The target was a bacterial SRPBCC family protein.

Target sequence: MTEISRSIEISAPTDKVWSHIDPKNWTQIFHSIQRVNGYSSGKPGIGTQATVVAGVNEESAIKYNIEITEFQEKQKIEYKRFGGPLTGRGMIRLRPLQKGTLLTRTSYYDDDLSEETIQALSEGMENDNEKIKTTIESKNKK

Starting minibinder sequence: MSEEEELRNLRAVLRWQAAILMAMGKKLGNPREVAEELLRMIEEEVPPSIREDAKSFVRKLLAS

Folding the sequences together gives this model.
């Protein structure tokens, strides 16, 4: 099992950040996500499922399913990944700061991964965290 | 967003995708076939300026 975790400070209230991390918005906030399909509910909650299409484009993309396994309003979404490569879990956690929100993303993979693989996955998480930050901060300005 | 920033972001997604697929290929015992498919995709889909970097990374994953 492999765990990779990265955090970033976002200059926006936690409520604003929360509104963007729903899986149906992931195409807007992740570089890697091309489409989210098959959303089983209009409102996210435990048991909500979706299909994620991720990669450089749709034609070559990786596909996998998610199911939300923990949902704490404005605090935490946790989900399992299945039906694709590298099964595991994901977590997005928010913590209010005096002037913003600390967003932590943690990815768990069931397999032991090489150092080269871990480095590439970590760099991808950092790159996506930066897009999350810039996207939300640009929409939070008046 | 500059073209340089867009290429950097594309490179990161590509490396992420390649790492996942190669790790799966190694687990299933078919990493060479996965690498060949990745190299073909890179030749067809990846901008020339980062193409050789991407191919080199796939080969590094295969060898590791």
């Amino acid at each position: 099992m492999t765990e990779i975790s990265r955090s970033i400070e976002i200059s926006a209230p936690t409520d604003k950040v929360w509104s963007h991390i729903d899986p149906k918005n992931w195409t807007q906030i992740f570089h890697s996500i091309q489409r989210v399909n098959g959303y089983s509910s209009g409102k996210p909650g435990i048991g909500t499922q979706a299909t994620v299409v991720a990669g450089v484009n749709e034609e070559s993309a990786i596909k996998y399913n998610i199911e939300i396994t923990e949902f704490q309003e404005k605090q935490k979404i946790e989900y399992k990944r299945f039906g694709g490569p590298l099964t595991g879990r994901g977590m997005i956690r928010l913590r209010p700061l005096q002037k913003g929100t600390l967003l932590t993303r943690t990815s768990y993979y069931d397999d032991d991964l090489s150092e080269e693989t871990i480095q590439a996955l970590s760099e991808g998480m950092e790159n996506d965290n930066e897009k999350i930050k810039t996207t939300i901060e640009s929409k939070n300005k008046k | 967003m500059s073209e340089e920033e867009e290429l950097r972001n594309l490179r990161a997604v590509l490396r992420w995708q390649a790492a996942i697929l190669m790790a799966m290929g190694k687990k299933l015992g078919n990493p060479r076939e996965v690498a060949e498919e990745l190299l073909r995709m890179i030749e067809e889909e990846v901008p020339p300026s980062i193409r050789e970097d991407a191919k080199s990374f796939v080969r590094k994953l295969l060898a590791s």

Nothing was tested at the bench, so all structures and effects on binding are a model's predictions.

## Candidate 1

With V13I, W16V and Q17V in the binder's first helix, predicted binding held roughly steady. Ile13 kept valine's contacts with target His31, Ser32, Gly55 and Val56. Val16 retained only target Leu121, whereas tryptophan had also reached Ser32, Ala54 and Ile62. Val17 lacked glutamine's hydrogen bonds to the target backbone at Val56 and Ser60. These losses were apparently tolerable together, but the starting sequence remained the working design.

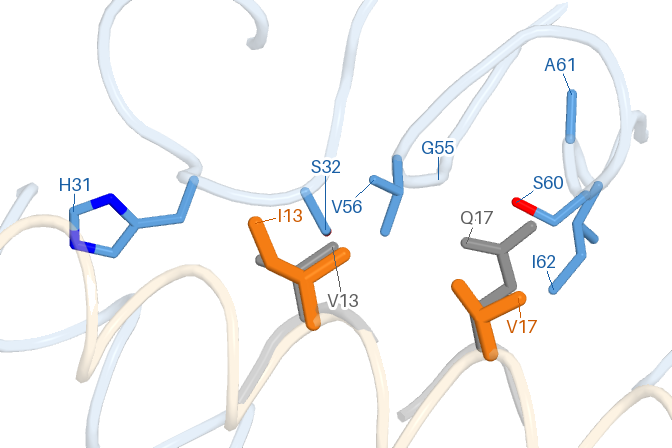
V13I and Q17V near target His31, Val56 and Ile62, with old side chains gray, new ones orange and target residues blue. Here and below, any dashes link polar atoms that lie close in one sampled model; the text counts only contacts that most of the models share.

## Candidate 2

A12Y and A23M, both in helix 1, amounted to a neutral change in predicted binding. Tyr12 kept target Asn127 and reached Glu123, whose salt bridge with binder Arg15 disappeared. Met23 traded target Leu86 for Asp111 and Leu113. Gains and losses may have cancelled, and neither swap was kept.

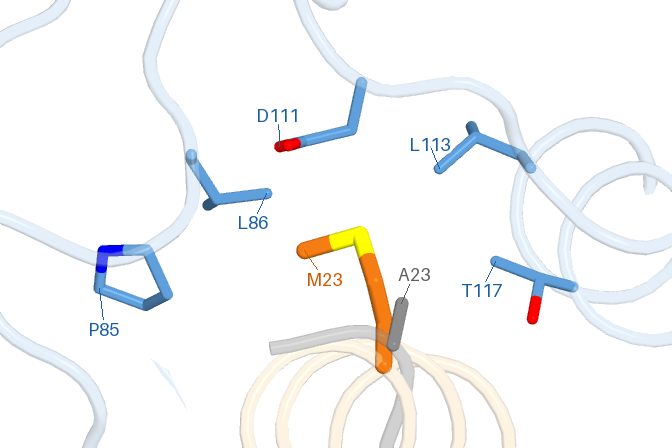
A23M with target Leu86, Asp111 and Leu113.

## Candidate 3

For W16Y, I20F and L21M, predicted affinity was sharply down. Tyr16 hydrogen-bonded to target Tyr64, and Met21 kept Ile62. Phe20 added target Tyr64, Arg81 and Tyr109 to isoleucine's largely hydrophobic patch of Ile62, Pro85, Leu86 and Leu121. However, binder Asn9, Ala12 and Val13 lost contacts, suggesting that the new rings displaced helix 1.

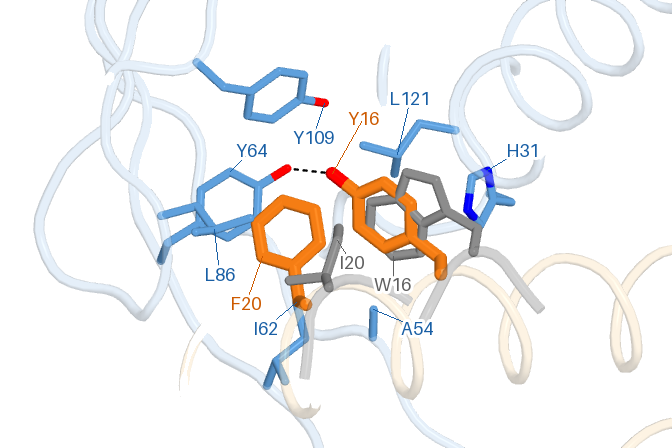
I20F and W16Y with target Ile62, Tyr64, Tyr109 and Leu121.

## Candidate 4

The variant carrying L10Y, W16M and M24Q was predicted to bind far less tightly than the working design. Binder Leu10 had rested against target Val56, Trp16 against Ile62 and Leu121, and Met24 against Pro85. Changing these hydrophobic helix 1 residues together left no reliable bound structure, so the responsible swap could not be identified.

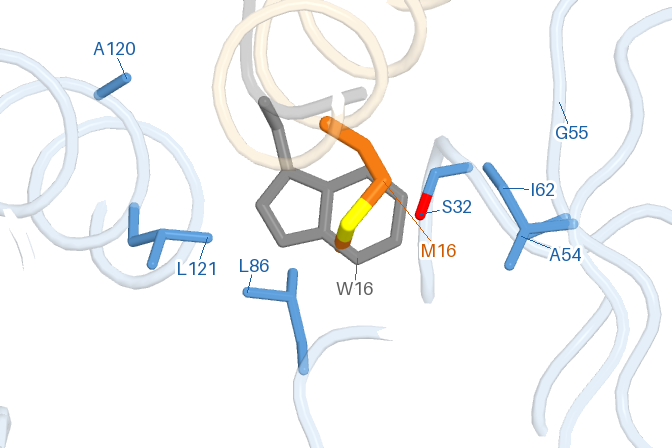
W16M with target Ser32, Ile62 and Leu121.

## Candidate 5

Against this target, V13T and A19W made for a much worse binder in the prediction. Threonine put a hydroxyl where valine had nestled against the target loops around His31 and Val56, and tryptophan added bulk where alanine had faced Thr117. Either might have disturbed the fit, but the model could not place this candidate with confidence.

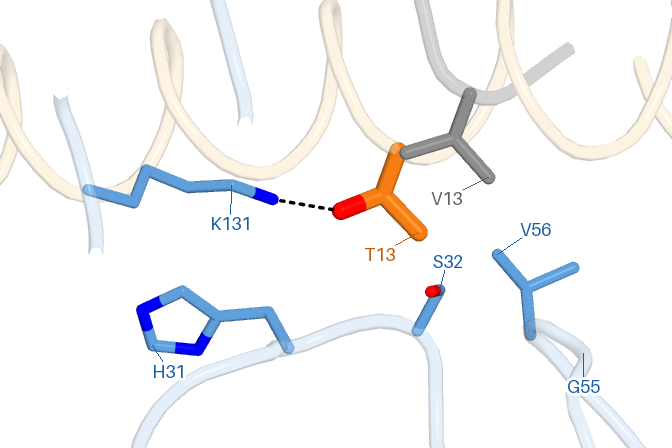
V13T with target His31, Ser32, Gly55 and Val56.

## Candidate 6

With A23P, M24Q and E45R, predicted binding worsened. Pro23 lost target Leu86 and only grazed Thr117, while Gln24 stayed against Pro85. In helix 2, Arg45 exchanged a hydrogen bond to target Asn57 for a salt bridge with Glu59. Proline cannot donate a helical backbone hydrogen bond, so it may have distorted helix 1, where Lys27 also lost its packing against target Asp111.

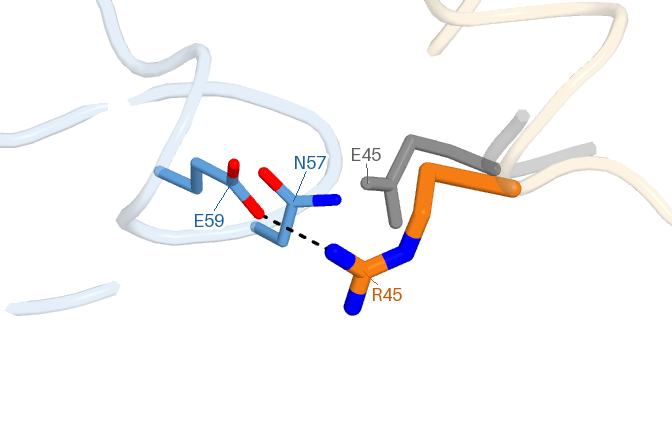
E45R with target Asn57 and Glu59.

## Candidate 7

L14K and E45R added up to a large predicted setback. Arg45 again paired with target Glu59. Lys14 still touched target Val56, but brought a charge to a hydrophobic contact. Binder Val13 and Gln17 lost target Gly55, and Gln17 lost its hydrogen bond to the Val56 backbone, suggesting a looser hold on that loop.

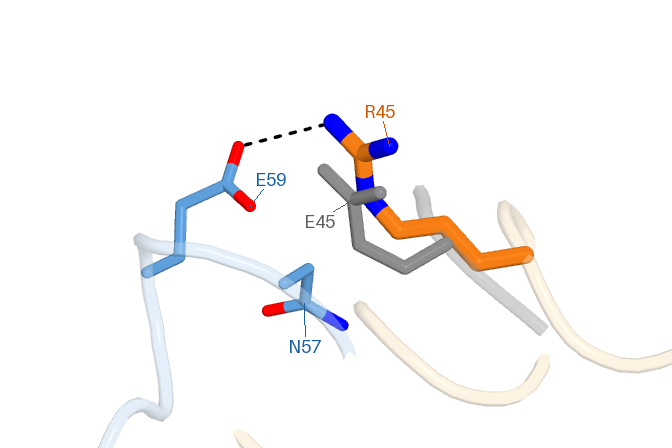
E45R beside target Asn57 and Glu59.

## Candidate 8

For K27M, E45Y and L61F, computed affinity fell steeply. Uncharged Met27 could not maintain lysine's salt bridge with target Asp111. Tyr45 hydrogen-bonded to target Glu59 instead of Asn57, and in helix 3, Phe61 settled against Glu116 and Thr117, which leucine had only brushed. The missing salt bridge was a plausible cause, though it was not tested alone.

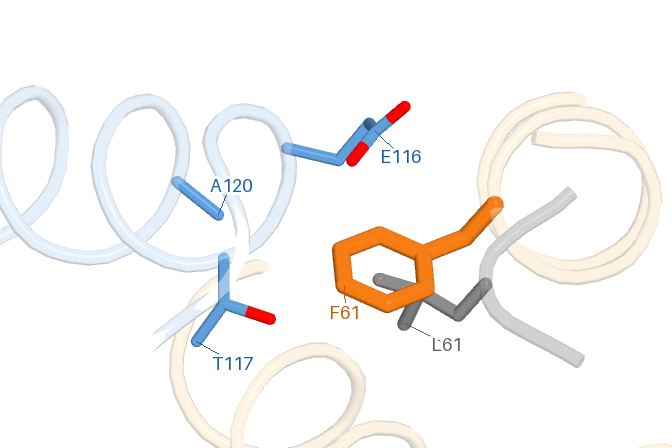
L61F with target Glu116, Thr117 and Ala120.

## Candidate 9

The L10M, L14F and E45K variant was expected to bind about as tightly as the working design. Met10 and Phe14 both preserved hydrophobic contact with target Val56, which seemed to accept different nonpolar neighbours. Lys45 lay against target Asn57 and formed a salt bridge with Glu59, without evident net benefit. The swaps were not carried forward.

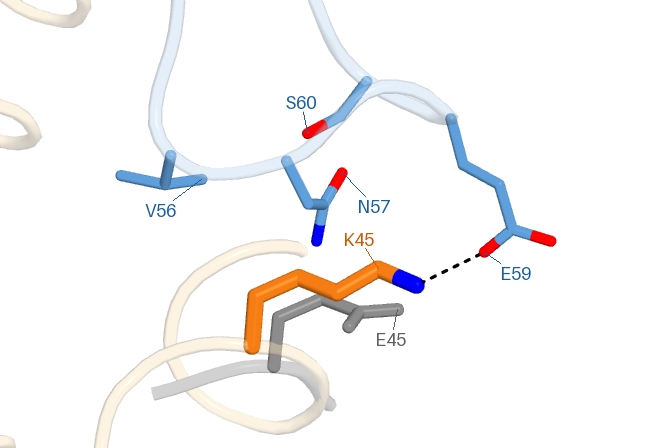
E45K with target Asn57 and Glu59.

## Candidate 10

W16M and Q17T made for a better predicted binder. Met16 kept target Leu121 and reached Gly124, giving up tryptophan's other contacts. Thr17 touched only target Gly55 and lost glutamine's hydrogen bonds. Elsewhere, binder Leu21 gained target Ser60 and Met41 gained Asn57, although binder Glu44 approached the like-charged Glu59. Flexible methionine perhaps let the helices settle better, but the contacts did not clearly explain the gain. This candidate became the working design.

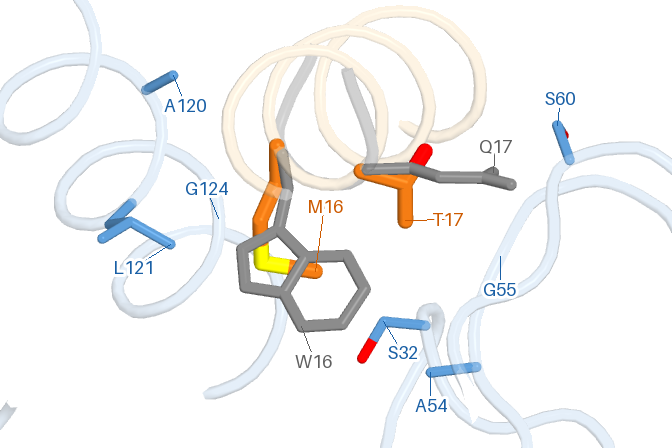
W16M and Q17T with target Gly55, Leu121 and Gly124.

## Candidate 11

With N9G and I20V, modelled binding weakened. Gly9 lost asparagine's hydrogen bond and packing with target His31, and glycine also tends to destabilize helices. Val20, a carbon smaller than isoleucine, kept target Ile62, Pro85 and Leu86 but fell short of Leu121. Either loss could have mattered, and a new salt bridge from binder Arg11 to target Glu123 did not compensate.

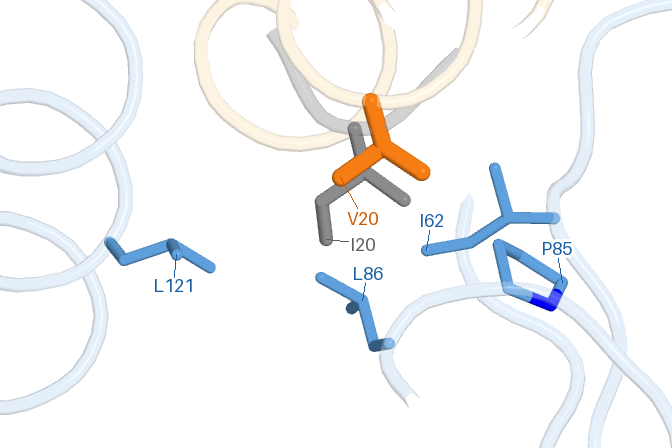
I20V with target Ile62, Pro85, Leu86 and Leu121.

## Candidate 12

The predicted result of L21K and M41F was a major setback. Binder Leu21 had lain against target Ser60 and Ile62, and Met41, in helix 2, against Val56, Asn57 and Glu59. No dependable binding arrangement emerged. Placing lysine's charge beside hydrophobic Ile62 may have been costly, but the swaps were not separated.

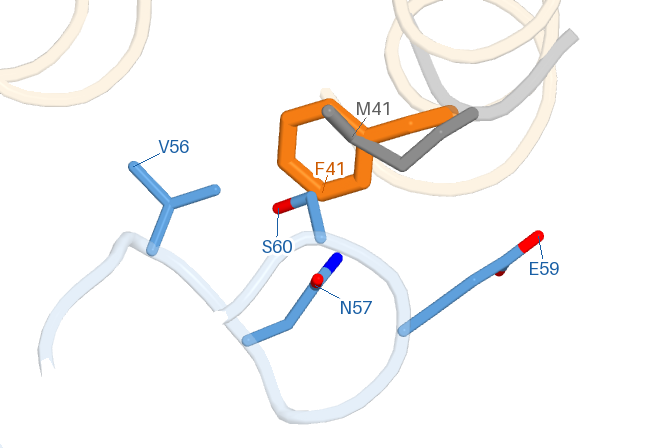
M41F, laid onto the earlier design's pose, with target Val56, Asn57, Glu59 and Ser60.

## Candidate 13

For R11Y, M16L and M41W, predicted affinity dropped far below that of the working design. Arg11 had only skimmed target Glu123, and Tyr11 found no stable partner. Branched Leu16 kept target Leu121 but lost Gly124, while Trp41 kept Val56 and Asn57 but lost Glu59. Binder Leu21 also left target Ser60. A poorer shape match at position 16 or 41 was a possible explanation.

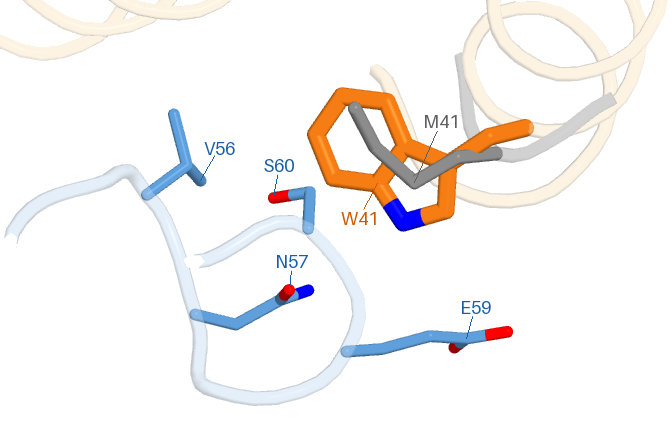
M41W with target Val56, Asn57, Glu59 and Ser60.

## Candidate 14

The variant with L38K, E45D and F57Y was computed to bind much less tightly than the working design. In helix 2, Lys38 lost leucine's faint contact with target Ser60, while Asp45 kept the hydrogen bond to Asn57. In helix 3, Tyr57 only grazed target Ala120, where phenylalanine had sat firmly. Binder Arg15 also lost its salt bridge with target Glu123. The added polarity may have upset packing among the binder's own helices.

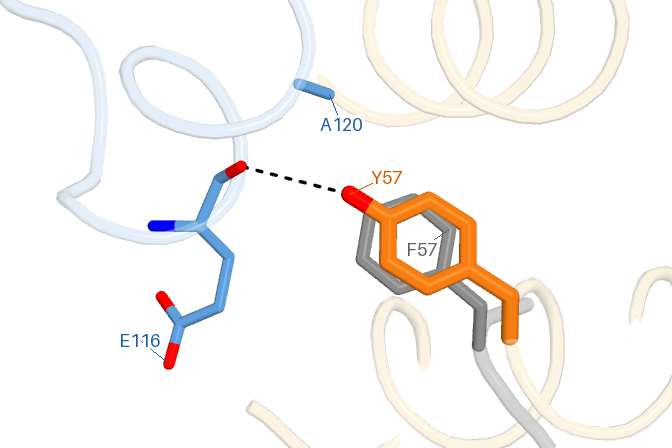
F57Y with target Glu116 and Ala120.

## Candidate 15

M16Y and M41T made for a far worse predicted binder. Tyr16 again hydrogen-bonded to target Tyr64, keeping Leu121 and trading Gly124 for Ala54. Short Thr41 hardly reached the target loop that methionine had covered, and binder Leu10 and Val13 both lost target Val56. As in candidate 3, tyrosine at position 16 came with lost contacts earlier in helix 1, hinting that it shifted the helix.

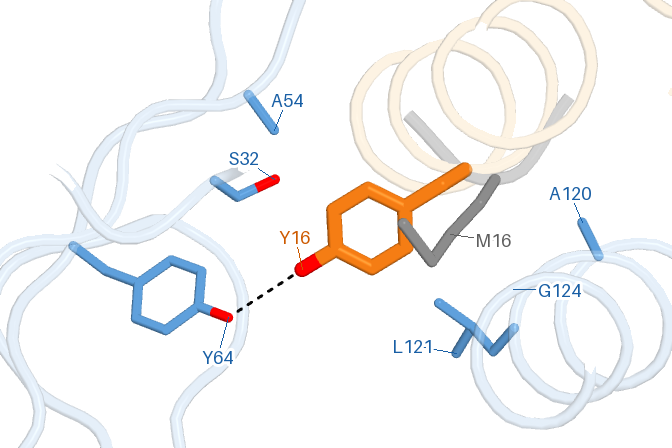
M16Y with target Ala54, Tyr64, Leu121 and Gly124.

## Candidate 16

With T17Q, M41F and L61F, predicted binding improved. Restored Gln17 regained target Ile62 and the backbone hydrogen bonds to Val56 and Ser60, and also bonded to the Ser60 side chain. Phe41 sat against target Val56 and Ser60, and binder Glu44 and Glu45 no longer lay near the like-charged Glu59. Phe61 met target Glu116 and Ala120 where leucine had made little contact.

All three swaps entered the working design, with the credit shared. Phe41 and Phe61 had each appeared in a much poorer candidate, suggesting that the accompanying swaps or the different background had caused those losses.

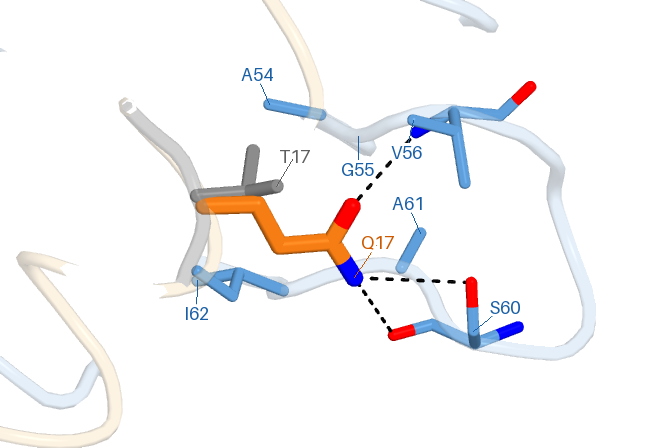
T17Q with target Gly55, Val56, Ser60 and Ile62.

## Candidate 17

Together, K27E and F41W were a severe setback in the prediction. Glu27 replaced the salt bridge to target Asp111 with a potentially repulsive charge and only brushed Pro85. Trp41 kept target Val56 but exchanged Ser60 for Asn57, while binder Leu10 and Val13 lost Val56. Charge reversal, excess bulk or both could have moved the binder.

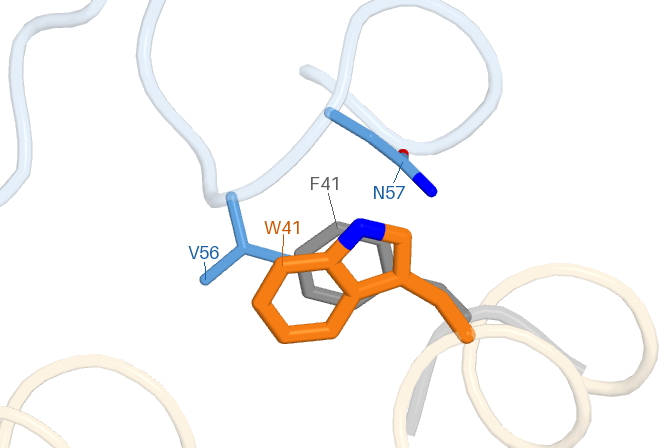
F41W with target Val56 and Asn57, the old binder laid onto the new pose.

## Candidate 18

For Q17E, A19G and K27I, expected affinity was sharply down, and no trustworthy complex was obtained. Glutamate lacked the amide with which binder Gln17 could donate hydrogen bonds to the target backbone. Glycine removed the methyl group facing target Thr117, and isoleucine removed the charge paired with Asp111. Any of these might have contributed.

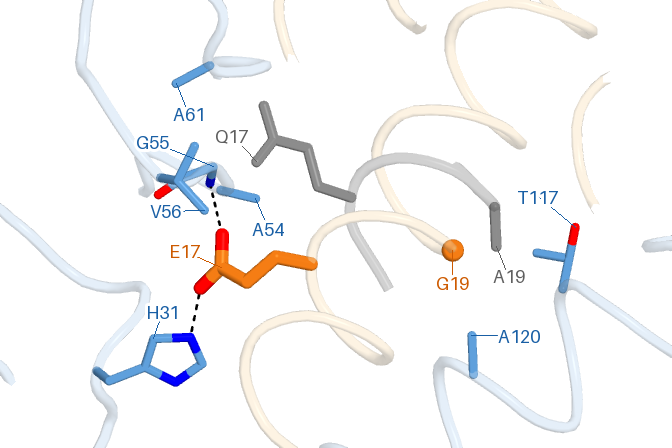
Q17E and A19G with target Gly55, Val56 and Thr117.

## What the target wanted

Candidate 16 was the best design, with a confidently modelled interface and better predicted binding than the start. Its net swaps were W16M, M41F and L61F, position 17 having returned to glutamine.

Final sequence: MSEEEELRNLRAVLRMQAAILMAMGKKLGNPREVAEELLRFIEEEVPPSIREDAKSFVRKFLAS

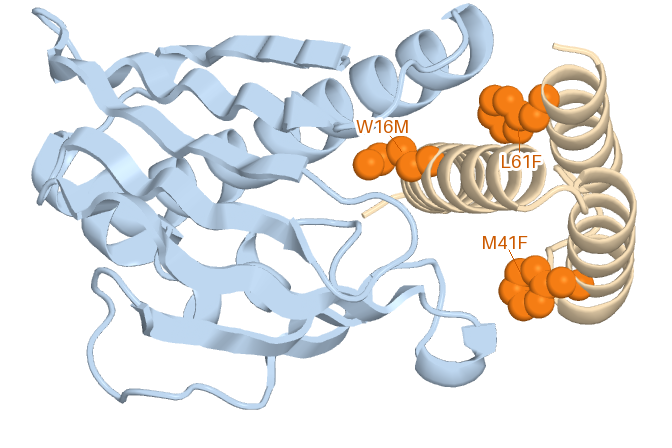
The final complex, with the target pale blue, the binder pale orange and side chains that differ from the start as orange spheres.

Because swaps always came in groups, preferences at single positions remained inferences. The predictions favored an interface carried by helix 1, with nonpolar residues at binder positions 10, 13 and 14 against target Val56, Met16 against Leu121 and Gly124, and Ile20 among Ile62, Pro85, Leu86 and Leu121. Binder Leu21 and Met24 extended that hydrophobic face, and small Ala19 faced target Thr117. Phe41 in helix 2 and Phe61 in helix 3 added aromatic contacts.

The favored polar pairs were binder Lys27 with target Asp111, and binder Arg15 with target Glu116 and Glu123. Binder Gln17 hydrogen-bonded to the target backbone at Val56 and Ser60, although valine and threonine were tolerated there in some combinations.

The predictions disfavored candidates that removed Lys27, resized Ile20 or Ala19, placed tyrosine at 16 or tryptophan at 41, put lysine at 14 or 21, or introduced glycine or proline into helix 1. Reaching for target Glu59 from position 45 never accompanied a predicted gain. New contacts generally did not pay when helix 1 lost its existing hold on the target loops around His31 and Val56.